# Reading a nanobody interface on a polyketide cyclase

The surface our nanobody covers combines helices, loops and short stretches of strand, with greasy side chains lying close to charged ones. It belongs to a polyketide cyclase from Pseudomonadota, possibly one domain of the full protein.

Target sequence: MSVVIGASFDKVYGFLADPANLPLWASGLSRSHLESAGPGDDNTSHWWLEAPVGRVLVRYSRSNPFGVVDHWVVLPDGNEVYVPMRVCSLSGQGCSVVLSLIRQPWMSEEDYERDARWVREDLQRLQQLMAQGT

Starting nanobody: QVQLVESGGGLVQPGGSLRLSCVDSRSSFSSYVMNWYRQAPGKERELVAALYGFGARNYADSVKGRFTISRDNAKNTVYLQMRDLKPEDTAVYYCNLEIPFDPENDPWGQGTQVTVSS

Modelled complex:
């Protein structure tokens, strides 16, 4: 799934590469606050996502030249929700943000369609945020 | 406008069970966080359980192992299954939907009374 954004690669990547900005556009995280959860590893930084009843761990891709902003939401049972994302430069002005919604074998069609609608709404919010300001 | 309707409360003896239901009349259960709160007389409202859109469930320490939150997307219903009820669980139970990016307009149900008395 993707959205075209009429803002520079540097602006959009800079926004998305900062995990503290997740609550501003990711609707499932909008009531959350991120704090560092230690040094992480070579490929990812680690963050606590504080929520009303508790917290979950988020692993976030480190700064890179390819526009990759992949992240993993680590559930309390130790399983992970993988969110593959990338910012792609377009020729001329603007960029495209790509998010791959992965269908798991156990997901019902209703679950997948709900998640797809969720992702579409989030990408639209991201597009609106990048259009509103510097 | 989202409207939430709770049901399933009542009077039960200690050690008993109840299942609360919360129905969303507008079928708007997509990515939102669904919560159960409770409020005992003279107490502040406290969070009991949360269900995130991505499937994580969190519970207050006082109810862990006794309460289970679940969701039926086909019926737009969230359940709170309460087992091993104690007098301390006596309260009005409310469901709540967290609307993304608009915390001042979160819908609440009317509440359902749970009374645990010997």

Numbering runs sequentially along each chain and follows no antibody scheme. Every structure and binding outcome here comes from computer prediction, not experiment.

At the start, the binder's CDR1 loop touches target Trp118, and CDR2 lies against target Val53, Val73 and Leu75. CDR3 covers much of the target's stretch from Leu24 to Arg31. Each variant is built on the best design so far and compared with it.

## S30E, Y59G and P103L

Problem: Is there any binding benefit from S30E, Y59G and P103L?

Solution: None; the predicted liability is large, and no reliable pose emerges. Binder Ser30 originally grazes target Arg114, binder Tyr59 has no steady partner, and binder Pro103 rests on target Arg31. Losing proline's rigidity might loosen CDR3, but we cannot single out one mutation.

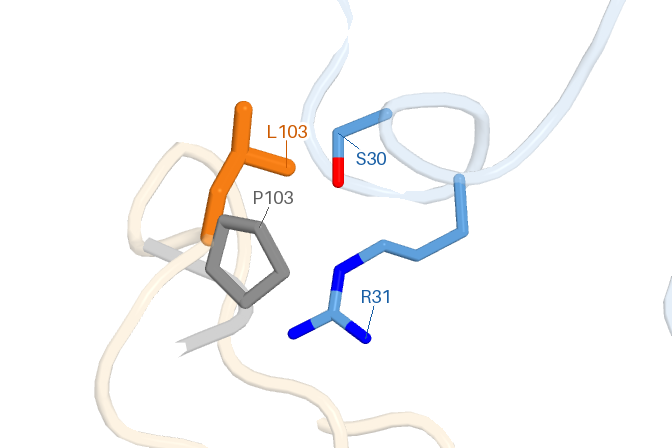
P103L near target Ser30 and Arg31, overlaid on the earlier pose, with the old side chain gray, the new one orange and target residues blue. The close-ups each come from a single predicted structure, whose polar contacts are dashed; only those that persist from model to model count as bonds in the text.

## N58V

Problem: What does N58V do to affinity for the target?

Solution: It raises predicted affinity. In CDR2, Asn58 packs against target Val53, whereas valine also reaches target Leu75 and Pro76. A nonpolar side chain plausibly suits this greasy patch better than an amide.

The pose shifts too. Binder Ser30 gains a hydrogen bond to target Arg117, while binder Phe54 trades target Val73 for Val81 and forms a backbone hydrogen bond with target Asp115. We carry N58V forward.

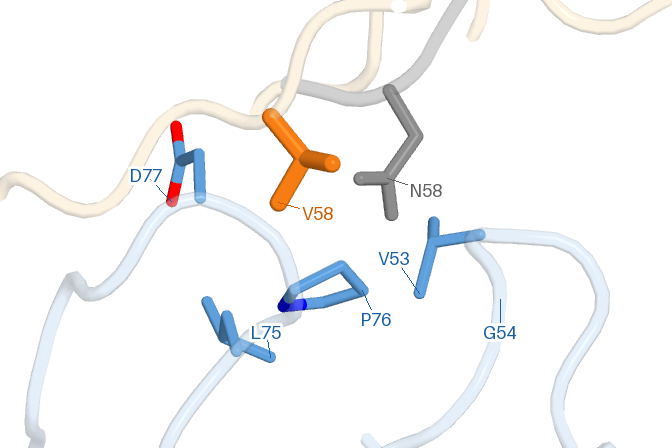
N58V beside target Val53, Leu75 and Pro76.

## F54M

Problem: Would F54M make the binder better?

Solution: Probably not; it looks worse in the prediction. Binder Phe54 packs against target Val81, Leu101, Asp115 and Val119. Methionine keeps the backbone bond but packs only against Val81 and Leu101, suggesting that a flexible chain fills this pocket less well than a flat ring.

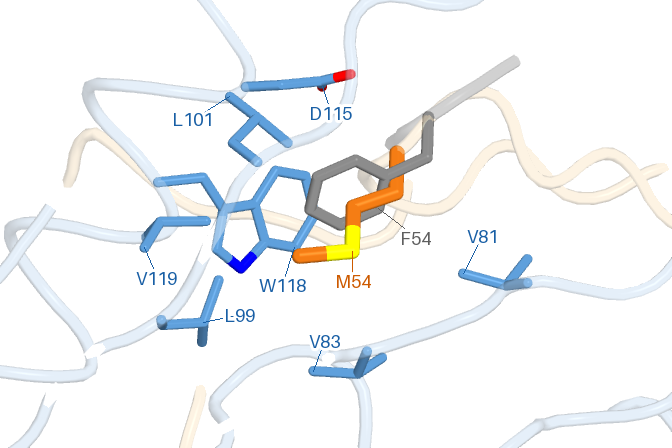
F54M among target Val81, Leu101, Asp115 and Val119.

## S31A, F54V and P100L

Problem: Do S31A, F54V and P100L bring any binding benefit?

Solution: No, they are a severe predicted liability, leaving no trustworthy pose. Binder Ser31 lightly touches the helix around target Trp118, binder Phe54 occupies its pocket, and binder Pro100 rests on target Ser27. Valine may underfill the pocket, though the other mutations could matter as much.

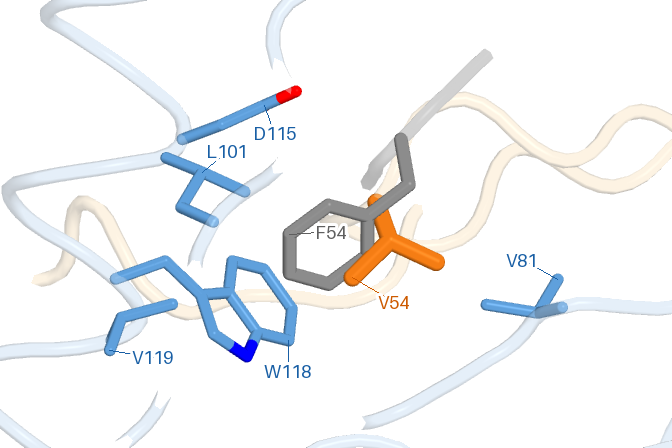
F54V with target Val81, Leu101 and Val119.

## S30M, S31L and V58A

Problem: How do S30M, S31L and V58A affect affinity?

Solution: Predicted affinity falls sharply. Binder Leu31 packs against target Arg117, Trp118 and Glu121, which serine only brushes. However, binder Met30 loses serine's hydrogen bonds to target Arg117 and Trp118, and binder Ala58 no longer reaches target Leu75 or Pro76. Those losses may outweigh the new packing.

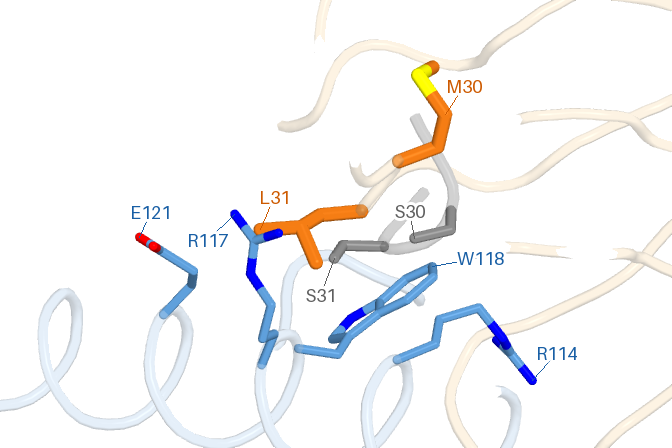
S31L and S30M near target Arg114, Arg117, Trp118 and Glu121.

## Y32H, G53K and I99V

Problem: Would Y32H, G53K and I99V improve the binder?

Solution: Probably not; the modelled result is worse. Binder His32 and Val99 keep their predecessors' contacts. Where glycine makes only glancing contact, binder Lys53 packs on target Trp118 and forms a salt bridge with target Asp122. Yet binder Phe54 loses its backbone bond to target Asp115, so the lysine may displace its neighbor, although its role is not isolated.

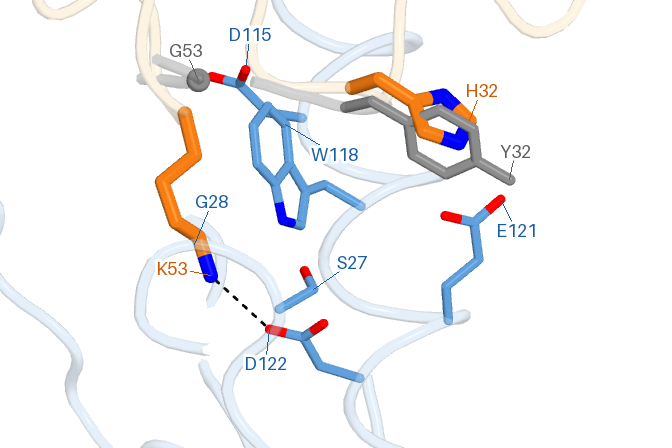
G53K and Y32H near target Asp115, Trp118 and Asp122.

## Y59W

Problem: Is there a binding benefit from Y59W?

Solution: The prediction shows neither benefit nor harm. Both rings merely skim target Asp77, so the larger one apparently finds nothing more to grip. The binder keeps Tyr59.

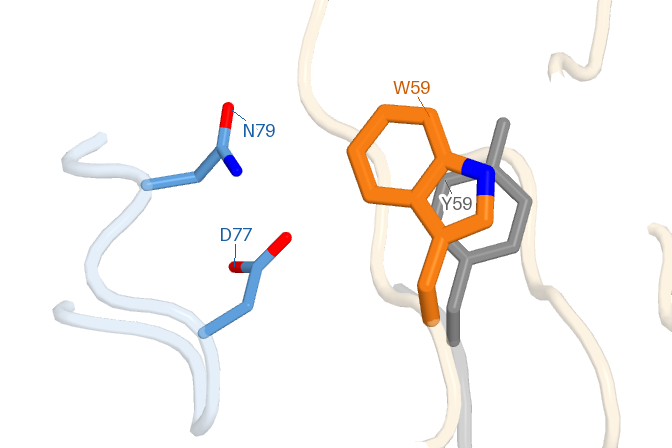
Y59W near target Asp77 and Asn79.

## V33K

Problem: What happens to affinity with V33K?

Solution: It is predicted to drop steeply, and no dependable pose remains. In CDR1, Val33 packs against target Trp118. Lysine probably forces a long, charged side chain into a space suited to a compact, nonpolar one.

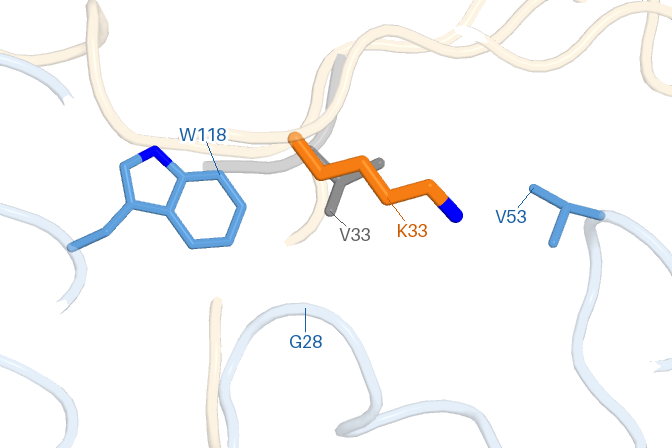
V33K overlaid on the earlier pose, near target Gly28, Val53 and Trp118.

## S31Y

Problem: Would S31Y give us a better binder?

Solution: Probably not; it is predicted to be worse. Tyrosine turns serine's light touch into packing on target Arg114 and Trp118. Elsewhere, binder Ser30 and Phe54 lose their bonds to target Arg117 and Asp115, and binder Val58 leaves target Pro76. The bulky ring seems to unsettle the surrounding fit.

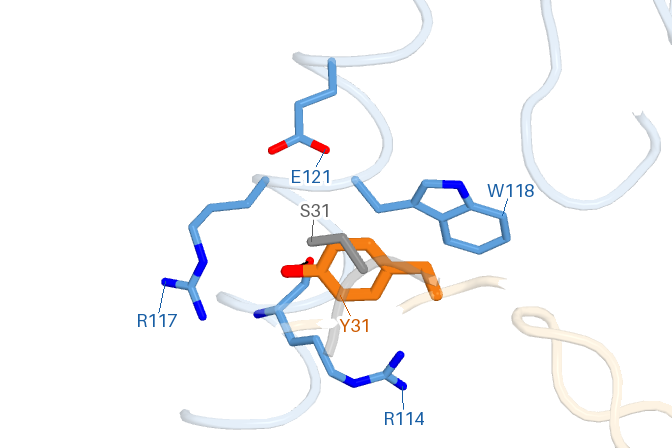
S31Y beside target Arg114, Arg117, Trp118 and Glu121.

## F54W

Problem: Does F54W offer any binding benefit?

Solution: None; it is a predicted liability. Tryptophan keeps target Val81 and reaches target Gly28 and Trp118, but gives up phenylalanine's contacts with target Leu101, Asp115 and Val119. Since methionine also fares worse, this pocket appears to select for shape as well as greasiness.

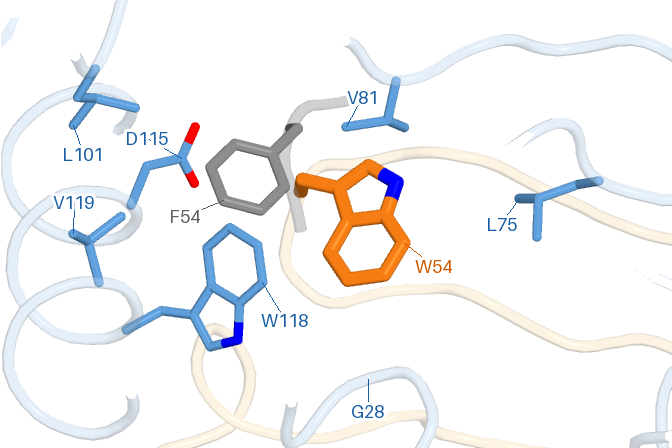
F54W among target Gly28, Val81, Leu101, Trp118 and Val119.

## Y52N, V58G and D106L

Problem: What do Y52N, V58G and D106L do to affinity?

Solution: They lower predicted affinity greatly, and the complex has no convincing pose. Binder Tyr52 and Val58 both cover target Val53 and Leu75, while binder Asp106 forms a salt bridge with target Arg31. The mutations strip away nonpolar surface and a charge partner together, and either loss could be responsible.

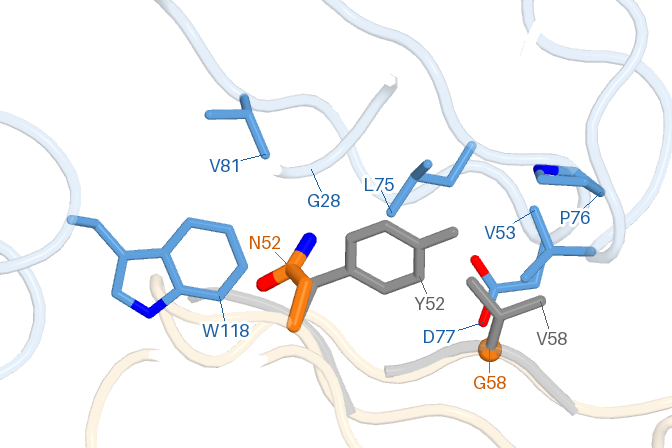
Y52N and V58G overlaid on the earlier pose, near target Val53, Leu75 and Pro76.

## I99L, P100F and F101L

Problem: Would I99L, P100F and F101L make the binder better?

Solution: Probably not; the prediction is far worse, with no credible pose. In the existing CDR3, Ile99 makes a backbone bond with target Arg31 and Pro100 meets target Ser27. Binder Phe101 nestles against target Pro23 through Ser27, plus Ser30 and Arg125. Changing all three probably disrupts this close fit.

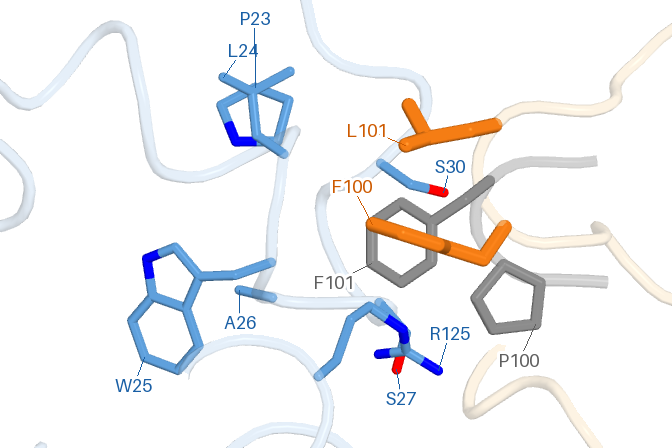
F101L and P100F near target Leu24, Trp25, Ser27 and Arg125.

## S31R

Problem: Is any binding benefit gained from S31R?

Solution: None; the predicted penalty is large. Unlike serine, the arginine forms salt bridges with target Glu121 and Asp122, bonds to target Ser27 and packs on target Trp118. Binder Ser30 loses its bond to target Arg117, but the contacts hardly explain so large a fall. As with tyrosine, bulk may be the trouble.

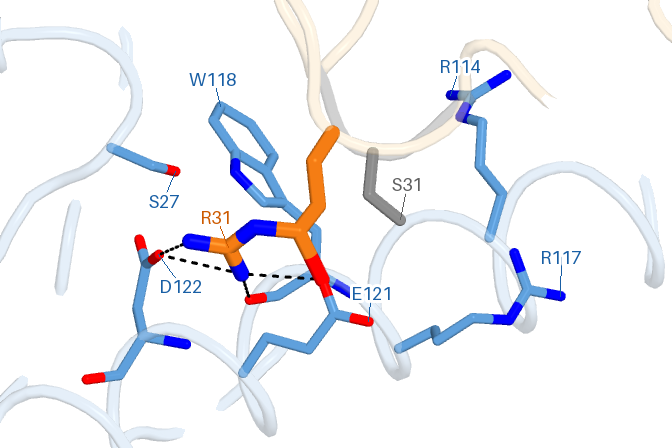
S31R with target Ser27, Trp118, Glu121 and Asp122.

## A56Y

Problem: How does A56Y change affinity?

Solution: Predicted affinity rises. In CDR2, Ala56 only grazes target Leu75, Asn79 and Val81, while tyrosine spreads across target Val53, Leu75, Pro76 and Asp77. The ring probably helps by covering surface that alanine cannot reach.

Binder Ser31 gains a backbone bond to target Trp118, and binder Leu51 now packs on target Arg114. Binder Val58 leaves target Pro76, and binder Ser30 loses its bond to target Arg117, so that bond is evidently dispensable. A56Y joins N58V in the best design so far.

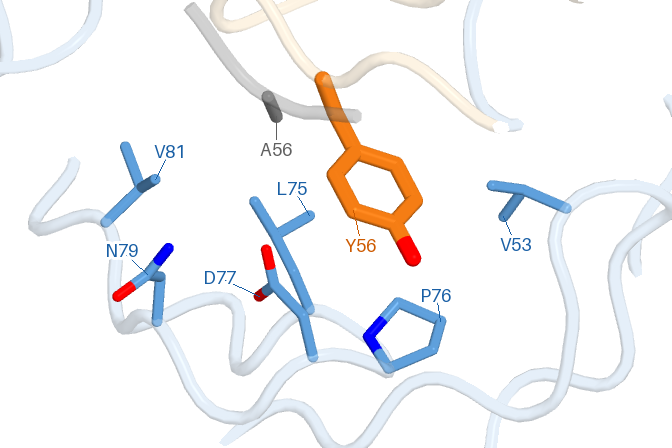
A56Y beside target Val53, Leu75, Pro76 and Asp77.

## Y52R

Problem: Would Y52R improve the binder?

Solution: Probably not; it looks far worse in the model. Like tyrosine, binder Arg52 packs on target Val53 and makes a backbone bond with target Arg114, so those contacts do not explain the result. Binder Ser31 and Tyr56 lose packing on target Trp118 and Val53, respectively. A positive charge may sit poorly between a greasy patch and an arginine.

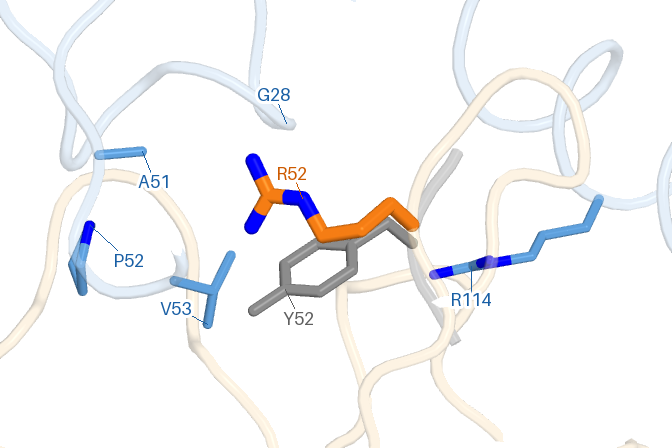
Y52R near target Pro52, Val53 and Arg114.

## G53A

Problem: Does G53A bring any binding benefit?

Solution: No benefit is predicted, and no harm. Alanine packs on target Trp118, which glycine only brushes, but binder Leu51 loses its packing on target Arg114. Small gains and losses seem to cancel, and we keep binder Gly53.

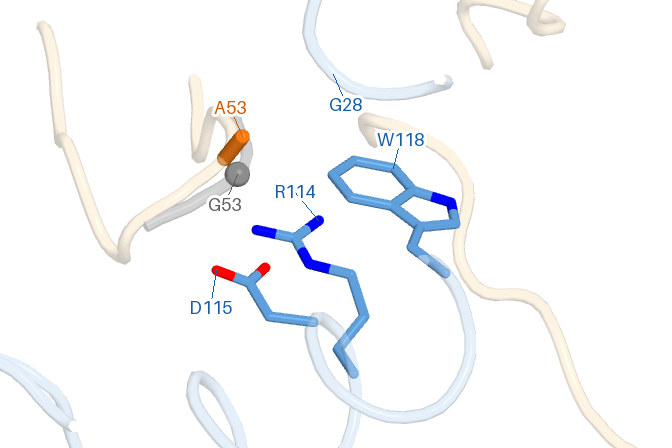
G53A near target Arg114, Asp115 and Trp118.

## Y32K, M34E and G53Q

Problem: What do Y32K, M34E and G53Q do to affinity?

Solution: Together they raise predicted affinity. Binder Lys32 keeps tyrosine's backbone bond to target Arg114, and binder Glu34 turns methionine's faint contact with that arginine into a salt bridge. Binder Gln53 packs on target Trp118, while binder Val33 leaves it and binder Ser31 moves its backbone bond to target Glu121.

Pairing the arginine with an acid is an attractive explanation, but no variant tests it alone. All three mutations are carried forward.

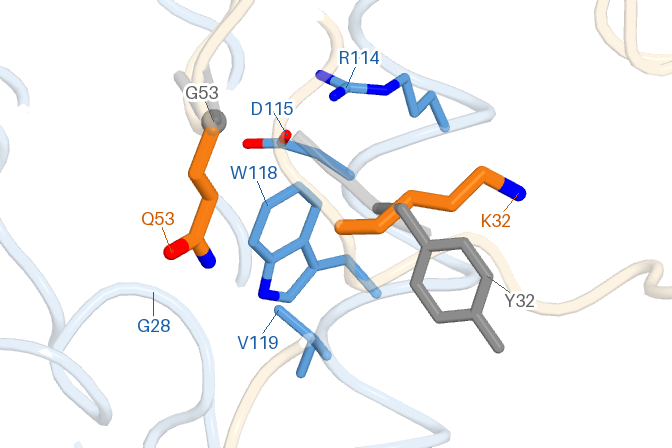
G53Q and Y32K near target Arg114, Asp115 and Trp118.

## V58I

Problem: Would V58I make the binder better?

Solution: Probably not; predicted binding looks unchanged. Binder Val58 by now only skims target Val53, and isoleucine packs against it. Binder Gln53 also gains a hydrogen bond to target Trp118. With binder Tyr56 already covering the greasy patch, extra bulk may add little, and valine stays.

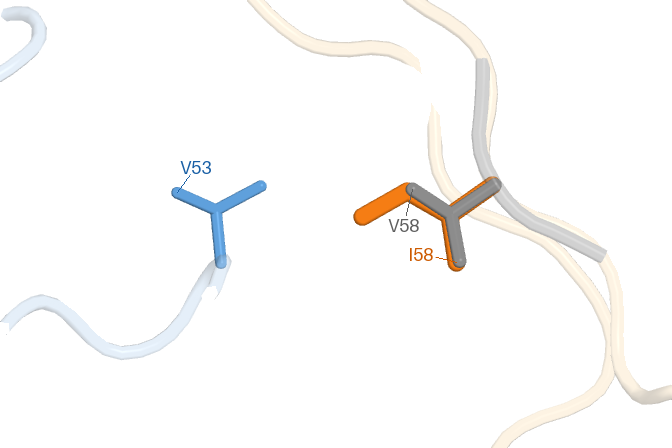
V58I beside target Val53.

## What this target wants

The best design overall carries Y32K, M34E, G53Q, A56Y and N58V. It is predicted to bind far better than the starting nanobody, and its interface is modelled with confidence.

Final sequence: QVQLVESGGGLVQPGGSLRLSCVDSRSSFSSKVENWYRQAPGKERELVAALYQFGYRVYADSVKGRFTISRDNAKNTVYLQMRDLKPEDTAVYYCNLEIPFDPENDPWGQGTQVTVSS

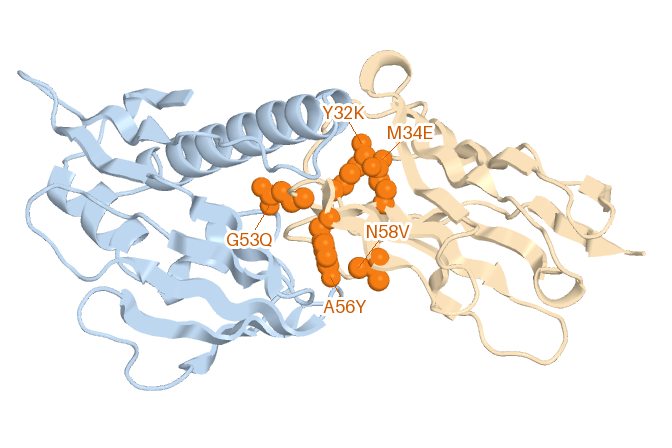
The whole final complex, with the target pale blue, the binder pale orange and side chains that differ from the start as orange spheres.

The predictions favor aromatic rings in CDR2: Tyr52 on target Val53, Phe54 against target Val73 and Val81, and Tyr56 across target Leu75 and Pro76. Binder position 58 suits valine or isoleucine.

Along the target helix bearing Arg114, Trp118 and Glu121, they favor a small Ser31 on the binder and, as a group, Lys32, Glu34 and Gln53. In CDR3, they support keeping Phe101 against target Leu24 and Trp25, and Asp106 paired with target Arg31, although neither is tested alone.

They argue against bulk at binder position 31, lysine at 33, arginine at 52, and methionine or tryptophan at 54. New contacts, even salt bridges, do not ensure better predicted binding, so judge each side chain by how the whole interface settles around it.